# Mutating an antibody Fv against a SnoaL-like protein

A loop proline, contacted by tyrosines from both antibody chains, marked the modelled binding site on the target, a SnoaL-like domain-containing protein from Pseudomonadota.

Target sequence: MKELTRKMVDAVGDAFNANDIDEVMQYFAPNAIFDHAVGTEEHGVRFQGADVIRGVFSGLFEKVDNVHWETLACGIVANKAYCEYRRTAKHKDGTTEEYLSVDILTFKDGMIVHKDTYYKQRNA

Starting Fv: VH: QVQLQESGPGLVKPSETLSLTCTVSGFSVDKYFMHWVRQAPGKGLEWLGVIRGDWLEHYNTPFTSRLTISVDTSKNQFSLKLSSVTAADTAVYYCARLYSYTLDHWGQGTLVTVSS VL: EIVLTQSPDFQSVTPKEKVTITCRASQSVQSYLHWYQQKPDQSPKLLIKHASELQSGIPSRFSGSGSGTDFTLTINSLEAEDAATYYCQQSLELSLTFGQGTKLEIK

Predicted complex (target, then binder):
Amino acid sequence: MKELTRKMVDAVGDAFNANDIDEVMQYFAPNAIFDHAVGTEEHGVRFQGADVIRGVFSGLFEKVDNVHWETLACGIVANKAYCEYRRTAKHKDGTTEEYLSVDILTFKDGMIVHKDTYYKQRNA
Amino acid sequence: QVQLQESGPGLVKPSETLSLTCTVSGFSVDKYFMHWVRQAPGKGLEWLGVIRGDWLEHYNTPFTSRLTISVDTSKNQFSLKLSSVTAADTAVYYCARLYSYTLDHWGQGTLVTVSS
Amino acid sequence: EIVLTQSPDFQSVTPKEKVTITCRASQSVQSYLHWYQQKPDQSPKLLIKHASELQSGIPSRFSGSGSGTDFTLTINSLEAEDAATYYCQQSLELSLTFGQGTKLEIK
Repeated sequence: MKELTRKMVDAVGDAFNANDIDEVMQYFAPNAIFDHAVGTEEHGVRFQGADVIRGVFSGLFEKVDNVHWETLACGIVANKAYCEYRRTAKHKDGTTEEYLSVDILTFKDGMIVHKDTYYKQRNA
Repeated sequence: QVQLQESGPGLVKPSETLSLTCTVSGFSVDKYFMHWVRQAPGKGLEWLGVIRGDWLEHYNTPFTSRLTISVDTSKNQFSLKLSSVTAADTAVYYCARLYSYTLDHWGQGTLVTVSS
Repeated sequence: EIVLTQSPDFQSVTPKEKVTITCRASQSVQSYLHWYQQKPDQSPKLLIKHASELQSGIPSRFSGSGSGTDFTLTINSLEAEDAATYYCQQSLELSLTFGQGTKLEIK
């Protein structure tokens, strides 16, 4: 496998910004883990496996008119990408949200094995 | 409308480089993980490697020193080069597309014979 | 590397019979085990995905079951056109690997 590159990380971002679940899921390993920013465990709510992760993001894309992650900064250390985003969403119920977030993406064999998400919660 | 078609020389001399191209239609080659698989006469399927875009590739361990997979997005094609071939490399070579963790579409296959 | 072992290697079968082919993985592949059919001089064709999901366009006489390390492909009421070689394949991790194949012939 070639070293993780900015092009690969940007391609993942483009898939999410297309709000296309089939394109997004091509980047997740079958046994990937998605750790949500909130939950009772130190890692938040843990979603284990590609099928579960597909359900989470499919659900998000069904609830929004769009959701977008604007890349503010991205750093790569070995097989990990540390990506800062401005996340905006327009929900179908007319509400909108915007907040800053960080994803730590761990890659193996060209696929995400761990997506670890942190965000600034604005609703106190 | 998803189609894949292998092309290349059917005969290659020992020690030379086997070179094949897969032309795809109905989808953009750089948007999917694209695979090469081969099958020696009378034998099973052997996975060779995968590419996505011009930045991501992975080869089956026995082939890491001899195999190169590349993509040409402008032609909607991806290619295989296998150097230093021997008679053991005689096989039908297939290109295939990965979708939802399965190889859902395959080319028709092309026989490459390695013979002096 | 995840090794897939199929049984049997070969089976001579009669039309209308139920046929069962097994695939055993050297370690768990969860549900990322798929089945392909290959007729003589043709490319492989996806039959069953994710252990048990029937691919679009495949007759309902084909079914798959299992998870982890032990998987089964079943053909209920075999038809003459089902004479082919069948392969299991795992996609849990790279390198992708195939079983050695099971050849079915009509008596």

All structures and mutational effects described here were predicted by computer rather than measured. The prefixes H: and L: denote the antibody's heavy and light chains, and unprefixed residues belong to the target. Numbering is sequential along each chain and follows no antibody scheme. Each variant was made from the best design so far, called the parent.

## 1. H:Y101F + L:S91I

H:Tyr101, in CDR-H3, hydrogen-bonded to the backbone of Met25 and Phe28 and lay against Pro30 and Ala50. L:Ser91, in CDR-L3, grazed Pro30. Engineered into the parent, the mutations greatly loosened predicted binding, and no reliable complex emerged. Removing the tyrosine hydroxyl or adding isoleucine's bulk could have been responsible.

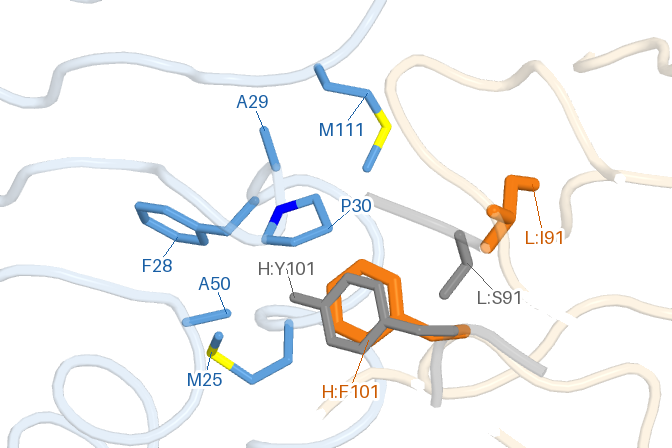
H:Y101F + L:S91I near Met25, Phe28, Pro30 and Ala50, with old side chains gray, new ones orange and target residues blue. Dashes in these pictures mark polar contacts in a single prediction; the text counts only contacts that most of the models share.

## 2. H:R52Y + H:W55F

In CDR-H2, H:Arg52 touched and hydrogen-bonded to Tyr27, while H:Trp55 rested on Lys7 and Met8. Provided both mutations were present, the antibody's hold was expected to loosen sharply. The Fv could not be placed with confidence, and neither mutation could be blamed individually.

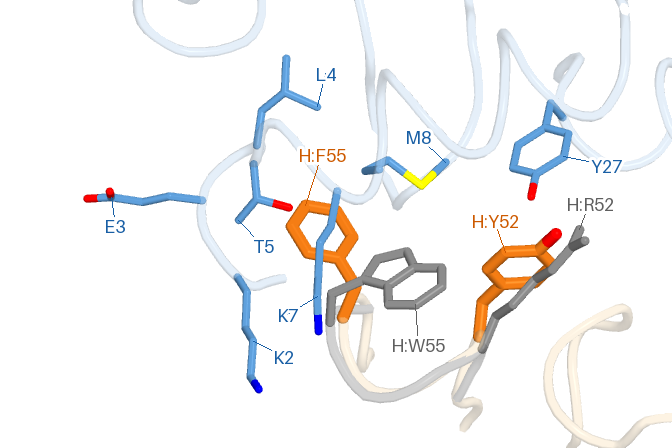
H:R52Y + H:W55F, superimposed on the parent's pose, near Lys7, Met8 and Tyr27.

## 3. H:Y32H + H:Y101F

H:Tyr32, in CDR-H1, leaned on Gln26, and H:Tyr101 bonded to the target backbone. With both replacements in place, predicted binding was far weaker than the parent's, and the pose was uncertain. Suspicion fell on the hydroxyl also missing from variant 1, although H:Y101F was never tested alone.

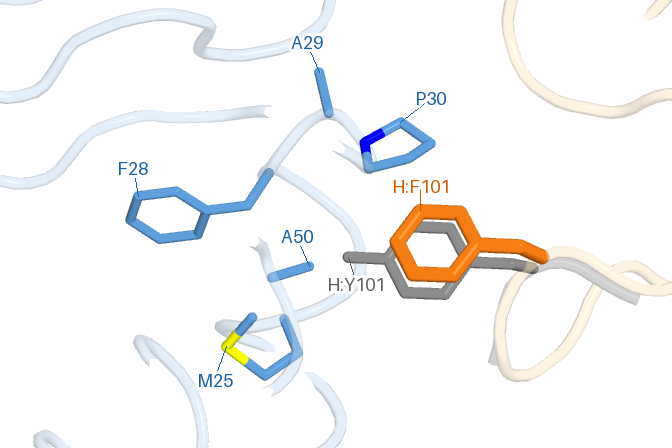
H:Y101F beside Met25, Phe28, Pro30 and Ala50.

## 4. L:Y32G

L:Tyr32, in CDR-L1, covered Pro30 and hydrogen-bonded to its backbone. With the parent as the baseline, glycine lowered predicted affinity severely and left no dependable pose. Aromatic rings pack well against proline, and glycine probably left that surface bare.

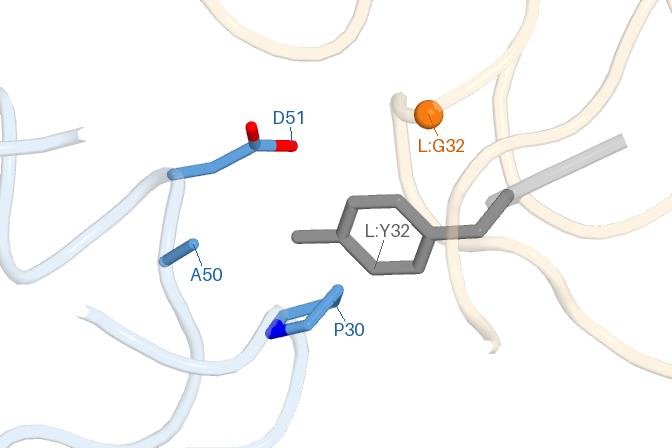
L:Y32G beside Pro30, Ala50 and Asp51.

## 5. H:R52L + H:D54E

H:Arg52 engaged Tyr27, while nearby H:Asp54 made a salt bridge with Lys7 and a backbone hydrogen bond with Lys2. Introduced together, the mutations greatly loosened computed binding, with no convincing complex. Leucine lacks arginine's hydrogen-bonding group, and the longer glutamate may have misplaced its charge, but their effects were not separated.

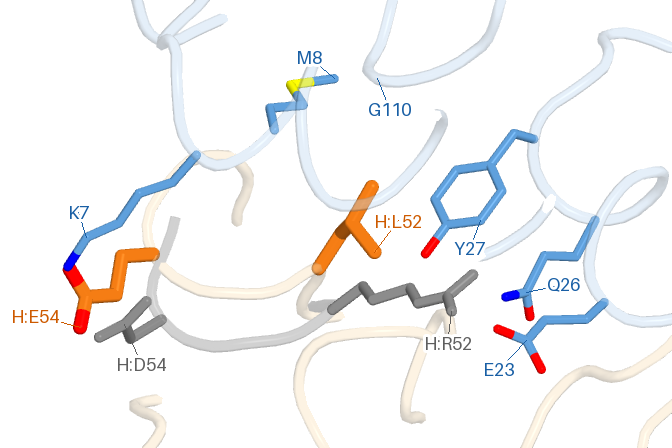
H:R52L + H:D54E near Lys7, Gln26 and Tyr27.

## 6. H:H58K

H:His58, in CDR-H2, only brushed Met1 and Asp109. Provided lysine was present, the hold was predicted to tighten greatly, and this variant became the parent. H:Lys58 formed a salt bridge with Asp109. Longer and more reliably charged than histidine, lysine probably suited this carboxylate better.

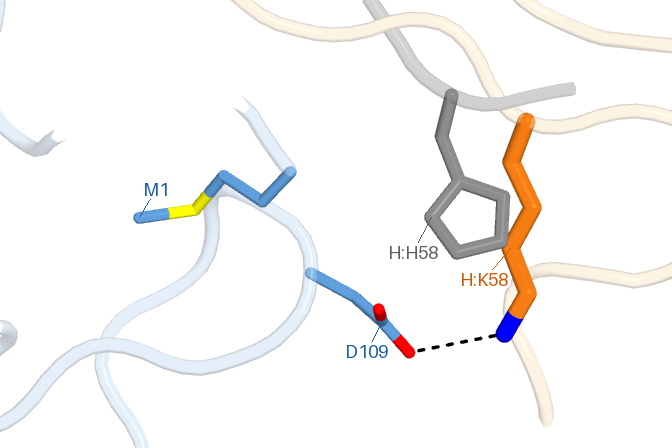
H:H58K beside Met1 and Asp109.

## 7. H:F33Y

H:Phe33, in CDR-H1, sat against Met111. With tyrosine in place, predicted binding was about the same, so the parent was retained. The ring kept its contact and the hydroxyl bonded to the Gly110 backbone. That bond may only have repaid the cost of taking polar groups out of water.

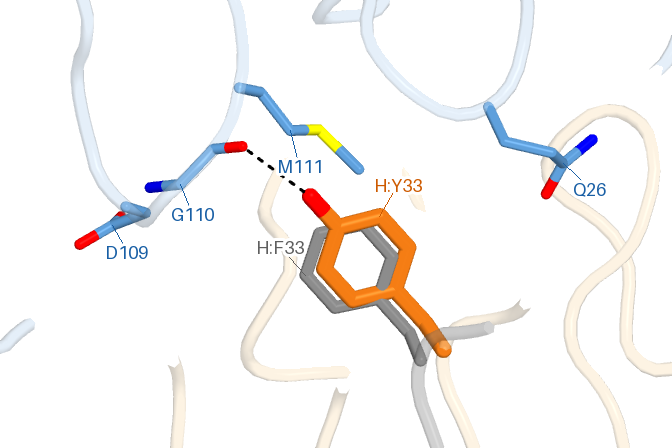
H:F33Y near Gln26, Asp109, Gly110 and Met111.

## 8. H:E57R

H:Glu57, in CDR-H2, formed a salt bridge with Lys2. Relative to the parent, arginine sharply lowered predicted affinity. It found no stable partner, and neighbouring contacts shifted, with H:Asp54 losing its bond to Lys2. The reversed charge probably repelled the target's positive amino-terminal region.

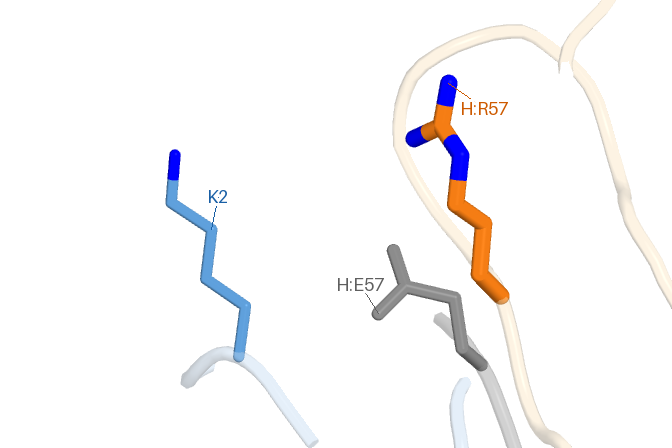
H:E57R beside Lys2.

## 9. L:Y32K

In this parent, L:Tyr32 still lay against Pro30. Engineered in its place, lysine greatly loosened predicted binding. It kept contact with Pro30 and formed a salt bridge with Asp51, and other polar contacts appeared, but H:Tyr99 lost its hydrogen bond to Asp22. Together with variant 4, this suggested that the aromatic ring was worth more than a new charge pair.

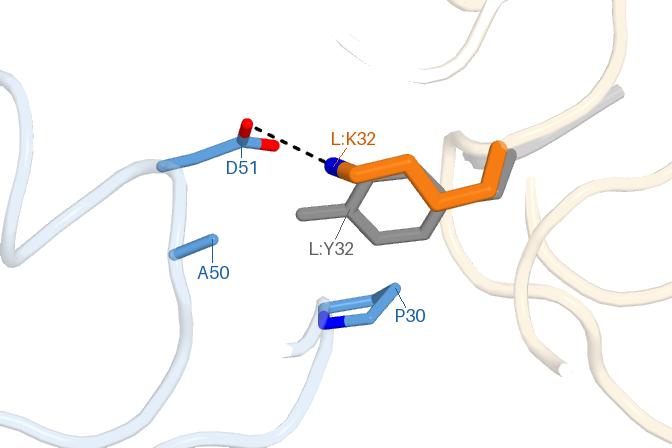
L:Y32K beside Pro30, Ala50 and Asp51.

## 10. H:Y99P + L:E93S

H:Tyr99, in CDR-H3, touched and hydrogen-bonded to Asp22, whereas L:Glu93, in CDR-L3, had no lasting target contact. With both mutations present, the hold was expected to loosen greatly. Proline scarcely reached Asp22 and Gln26, and serine stayed unengaged, although CDR-L1 gained contacts with Ala50 and Asp51. Proline, which removed the hydroxyl and could distort the loop, was the likelier but unproven cause.

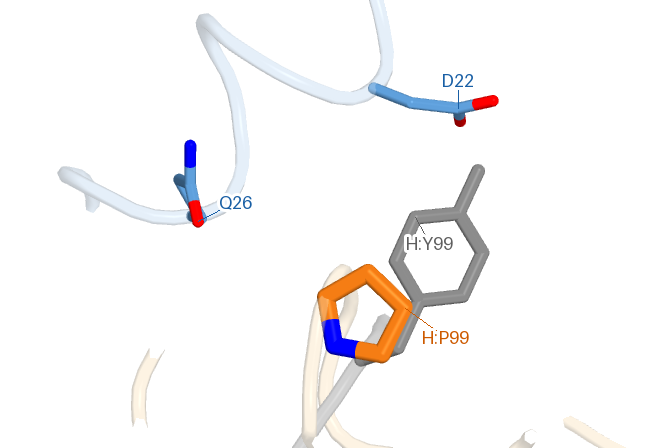
H:Y99P beside Asp22 and Gln26.

## 11. H:F33Y + H:K58S

H:Phe33 contacted Met111, and H:Lys58 paired with Asp109. With both replacements in place, predicted binding was much weaker. H:Tyr33 again bonded to the Gly110 backbone, but H:Ser58 merely grazed Met1. Because H:F33Y alone had been neutral, the lost salt bridge was the probable cause.

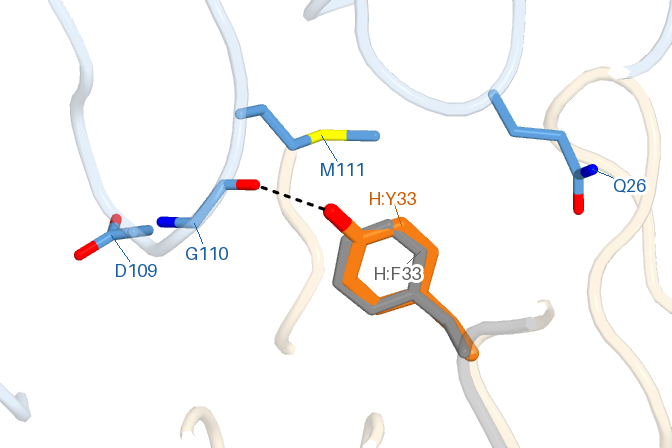
H:F33Y near Asp109, Gly110 and Met111.

## 12. H:L98M

H:Leu98, in CDR-H3, made marginal contact with Gln26. Methionine kept predicted affinity at the parent's baseline and was not carried forward. It made no persistent target contact, suggesting that this side chain contributed little directly.

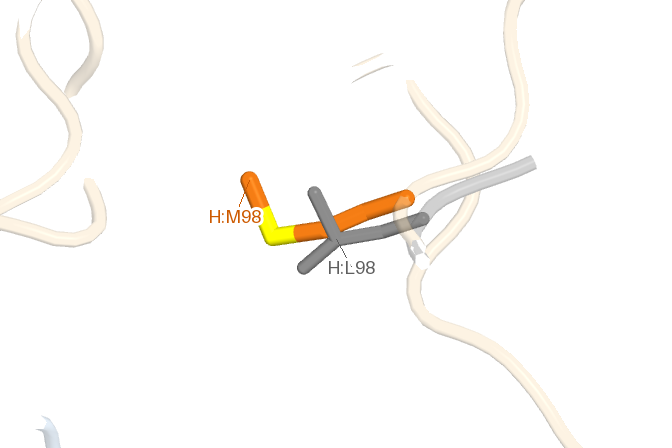
H:L98M, with no target residue near enough to draw.

## 13. H:L56G

H:Leu56, in CDR-H2, rested against Met1 and Asp109. Engineered into the parent, glycine greatly tightened predicted binding and was carried forward with H:H58K. Glycine itself only skimmed Lys2. However, H:Arg52 gained a hydrogen bond to the Gly110 backbone, H:Trp55 reached Asp109, and H:Asp54 met Ala11 while losing its bond to Lys2. A smaller, more flexible residue probably let its neighbours settle more favorably.

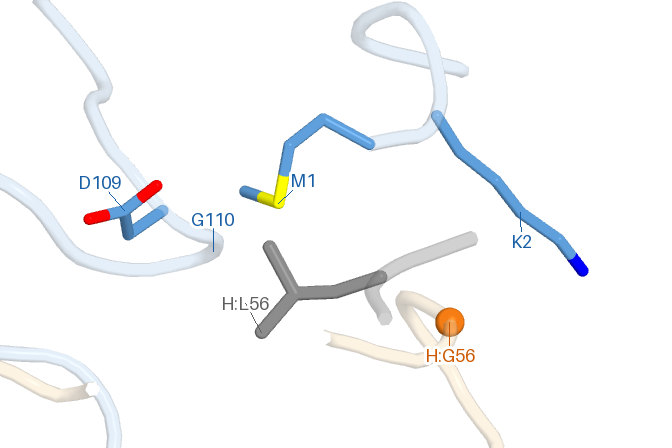
H:L56G near Met1, Lys2, Asp109 and Gly110.

## 14. H:R52L

H:Arg52 now bonded to the backbone of Gln26 and Gly110 while lying against Tyr27. Provided leucine replaced it, the hold was predicted to loosen drastically, and no reliable pose remained. Arginine's reach and hydrogen-bond donors therefore appeared important, and their loss could also explain variants 2 and 5.

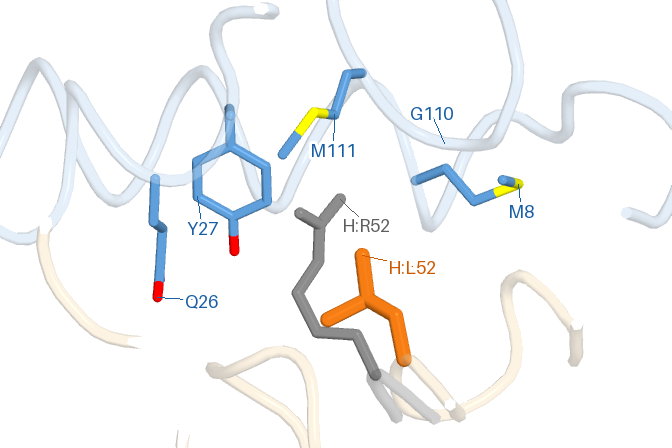
H:R52L near Gln26, Tyr27 and Gly110.

## 15. H:W55F + H:S100L

H:Trp55 contacted Met8, Asp109 and Gly110, while H:Ser100, in CDR-H3, hardly reached Gln26. With both mutations in place, predicted binding was stronger, and this variant became the parent.

H:Phe55 nestled against Met8, Tyr27 and Gly110, and H:Leu100 against Asp22. Main-chain hydrogen bonds joined H:Phe55 to Lys2 and H:Glu57 to Met1, although H:Arg52 lost its bond to Gly110. The smaller ring may have fitted better, or leucine may have added useful surface, but neither was tested alone.

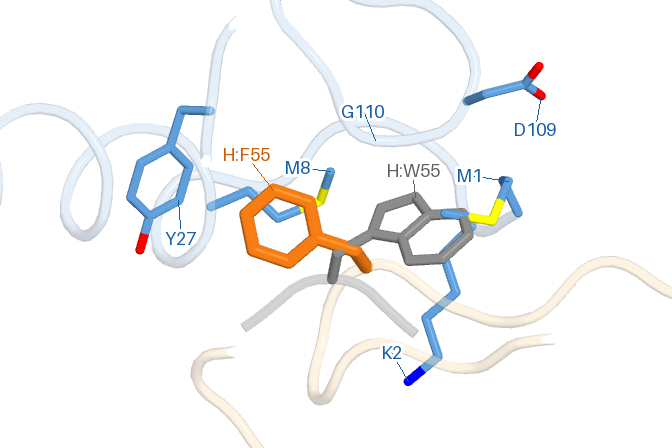
H:W55F near Lys2, Met8, Tyr27 and Gly110.

## 16. L:S91T

L:Ser91 lay at the edge of Pro30. Threonine kept computed affinity at baseline, so the parent stood. The contact remained slight, suggesting that the extra methyl group was accommodated without adding useful packing.

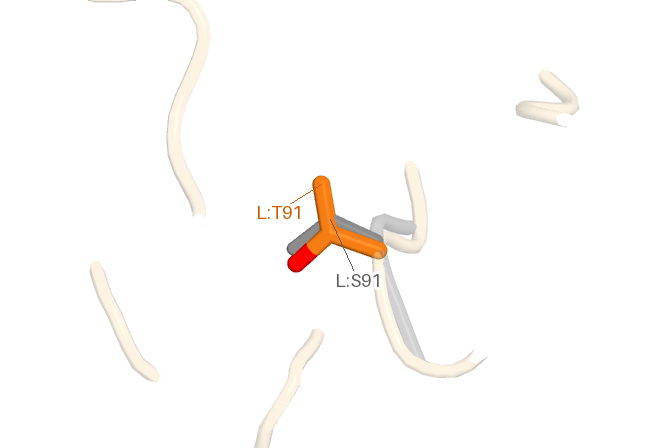
L:S91T, with no target residue close enough to show.

## 17. L:L94K

L:Leu94, in CDR-L3, touched Asp109. Engineered into the parent, lysine preserved predicted binding and was not adopted. It lay against Met1 and Asp109 without forming a salt bridge. New heavy-chain packing against Met1 and Met25 may have offset contacts lost at Glu23 and Gln26.

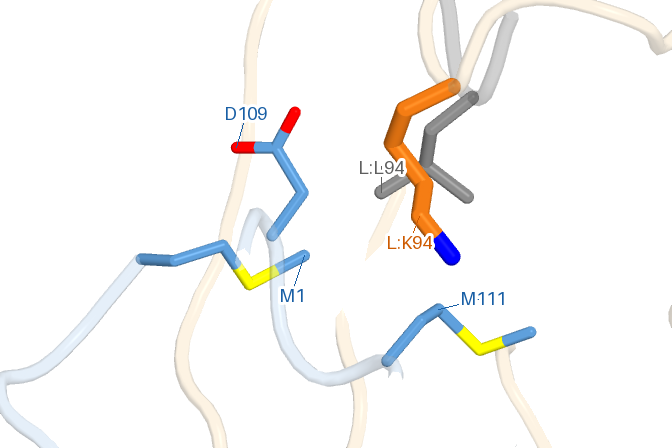
L:L94K near Met1, Asp109 and Met111.

## The final design and what the target favored

The best design was variant 15, carrying H:W55F + H:L56G + H:H58K + H:S100L. Its interface was confidently modelled, and its predicted binding was far stronger than that of the starting Fv.

Final Fv: VH: QVQLQESGPGLVKPSETLSLTCTVSGFSVDKYFMHWVRQAPGKGLEWLGVIRGDFGEKYNTPFTSRLTISVDTSKNQFSLKLSSVTAADTAVYYCARLYLYTLDHWGQGTLVTVSS VL: EIVLTQSPDFQSVTPKEKVTITCRASQSVQSYLHWYQQKPDQSPKLLIKHASELQSGIPSRFSGSGSGTDFTLTINSLEAEDAATYYCQQSLELSLTFGQGTKLEIK

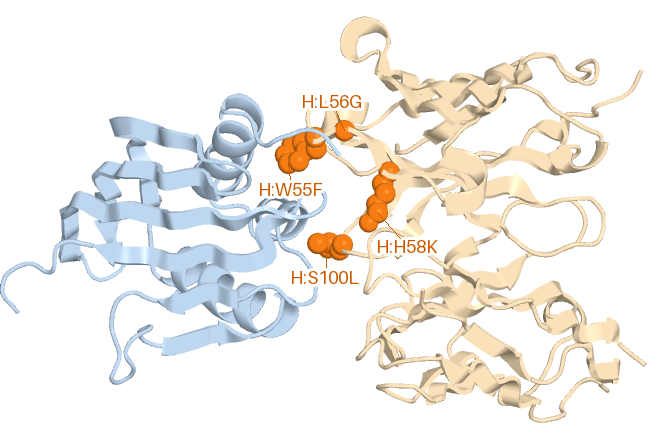
The final complex, with the target pale blue, the antibody pale orange and side chains that differ from the start as orange spheres.

The predictions favored tyrosines along the target stretch from Asp22 to Pro30. L:Tyr32 covered the proline, H:Tyr101 bonded to the nearby backbone, and H:Tyr99 bonded to Asp22, although only L:Tyr32 was tested in isolation.

In CDR-H2, they favored arginine at H:52 against Tyr27 and the Gln26 backbone, lysine at H:58 opposite Asp109, and glycine at H:56. Phenylalanine at H:55 and leucine at H:100 helped as a pair. Glutamate was preferred to arginine at H:57, though its final contact was through the main chain. Either phenylalanine or tyrosine served at H:33 against Met111, and H:98, L:91 and L:94 tolerated the single mutations tried.

The predictions argued against replacing H:Arg52, removing the tyrosines around Pro30, breaking the salt bridge to Asp109, or placing a positive charge opposite Lys2. An added hydrogen bond or salt bridge did not by itself ensure better predicted binding, particularly when it cost an aromatic ring.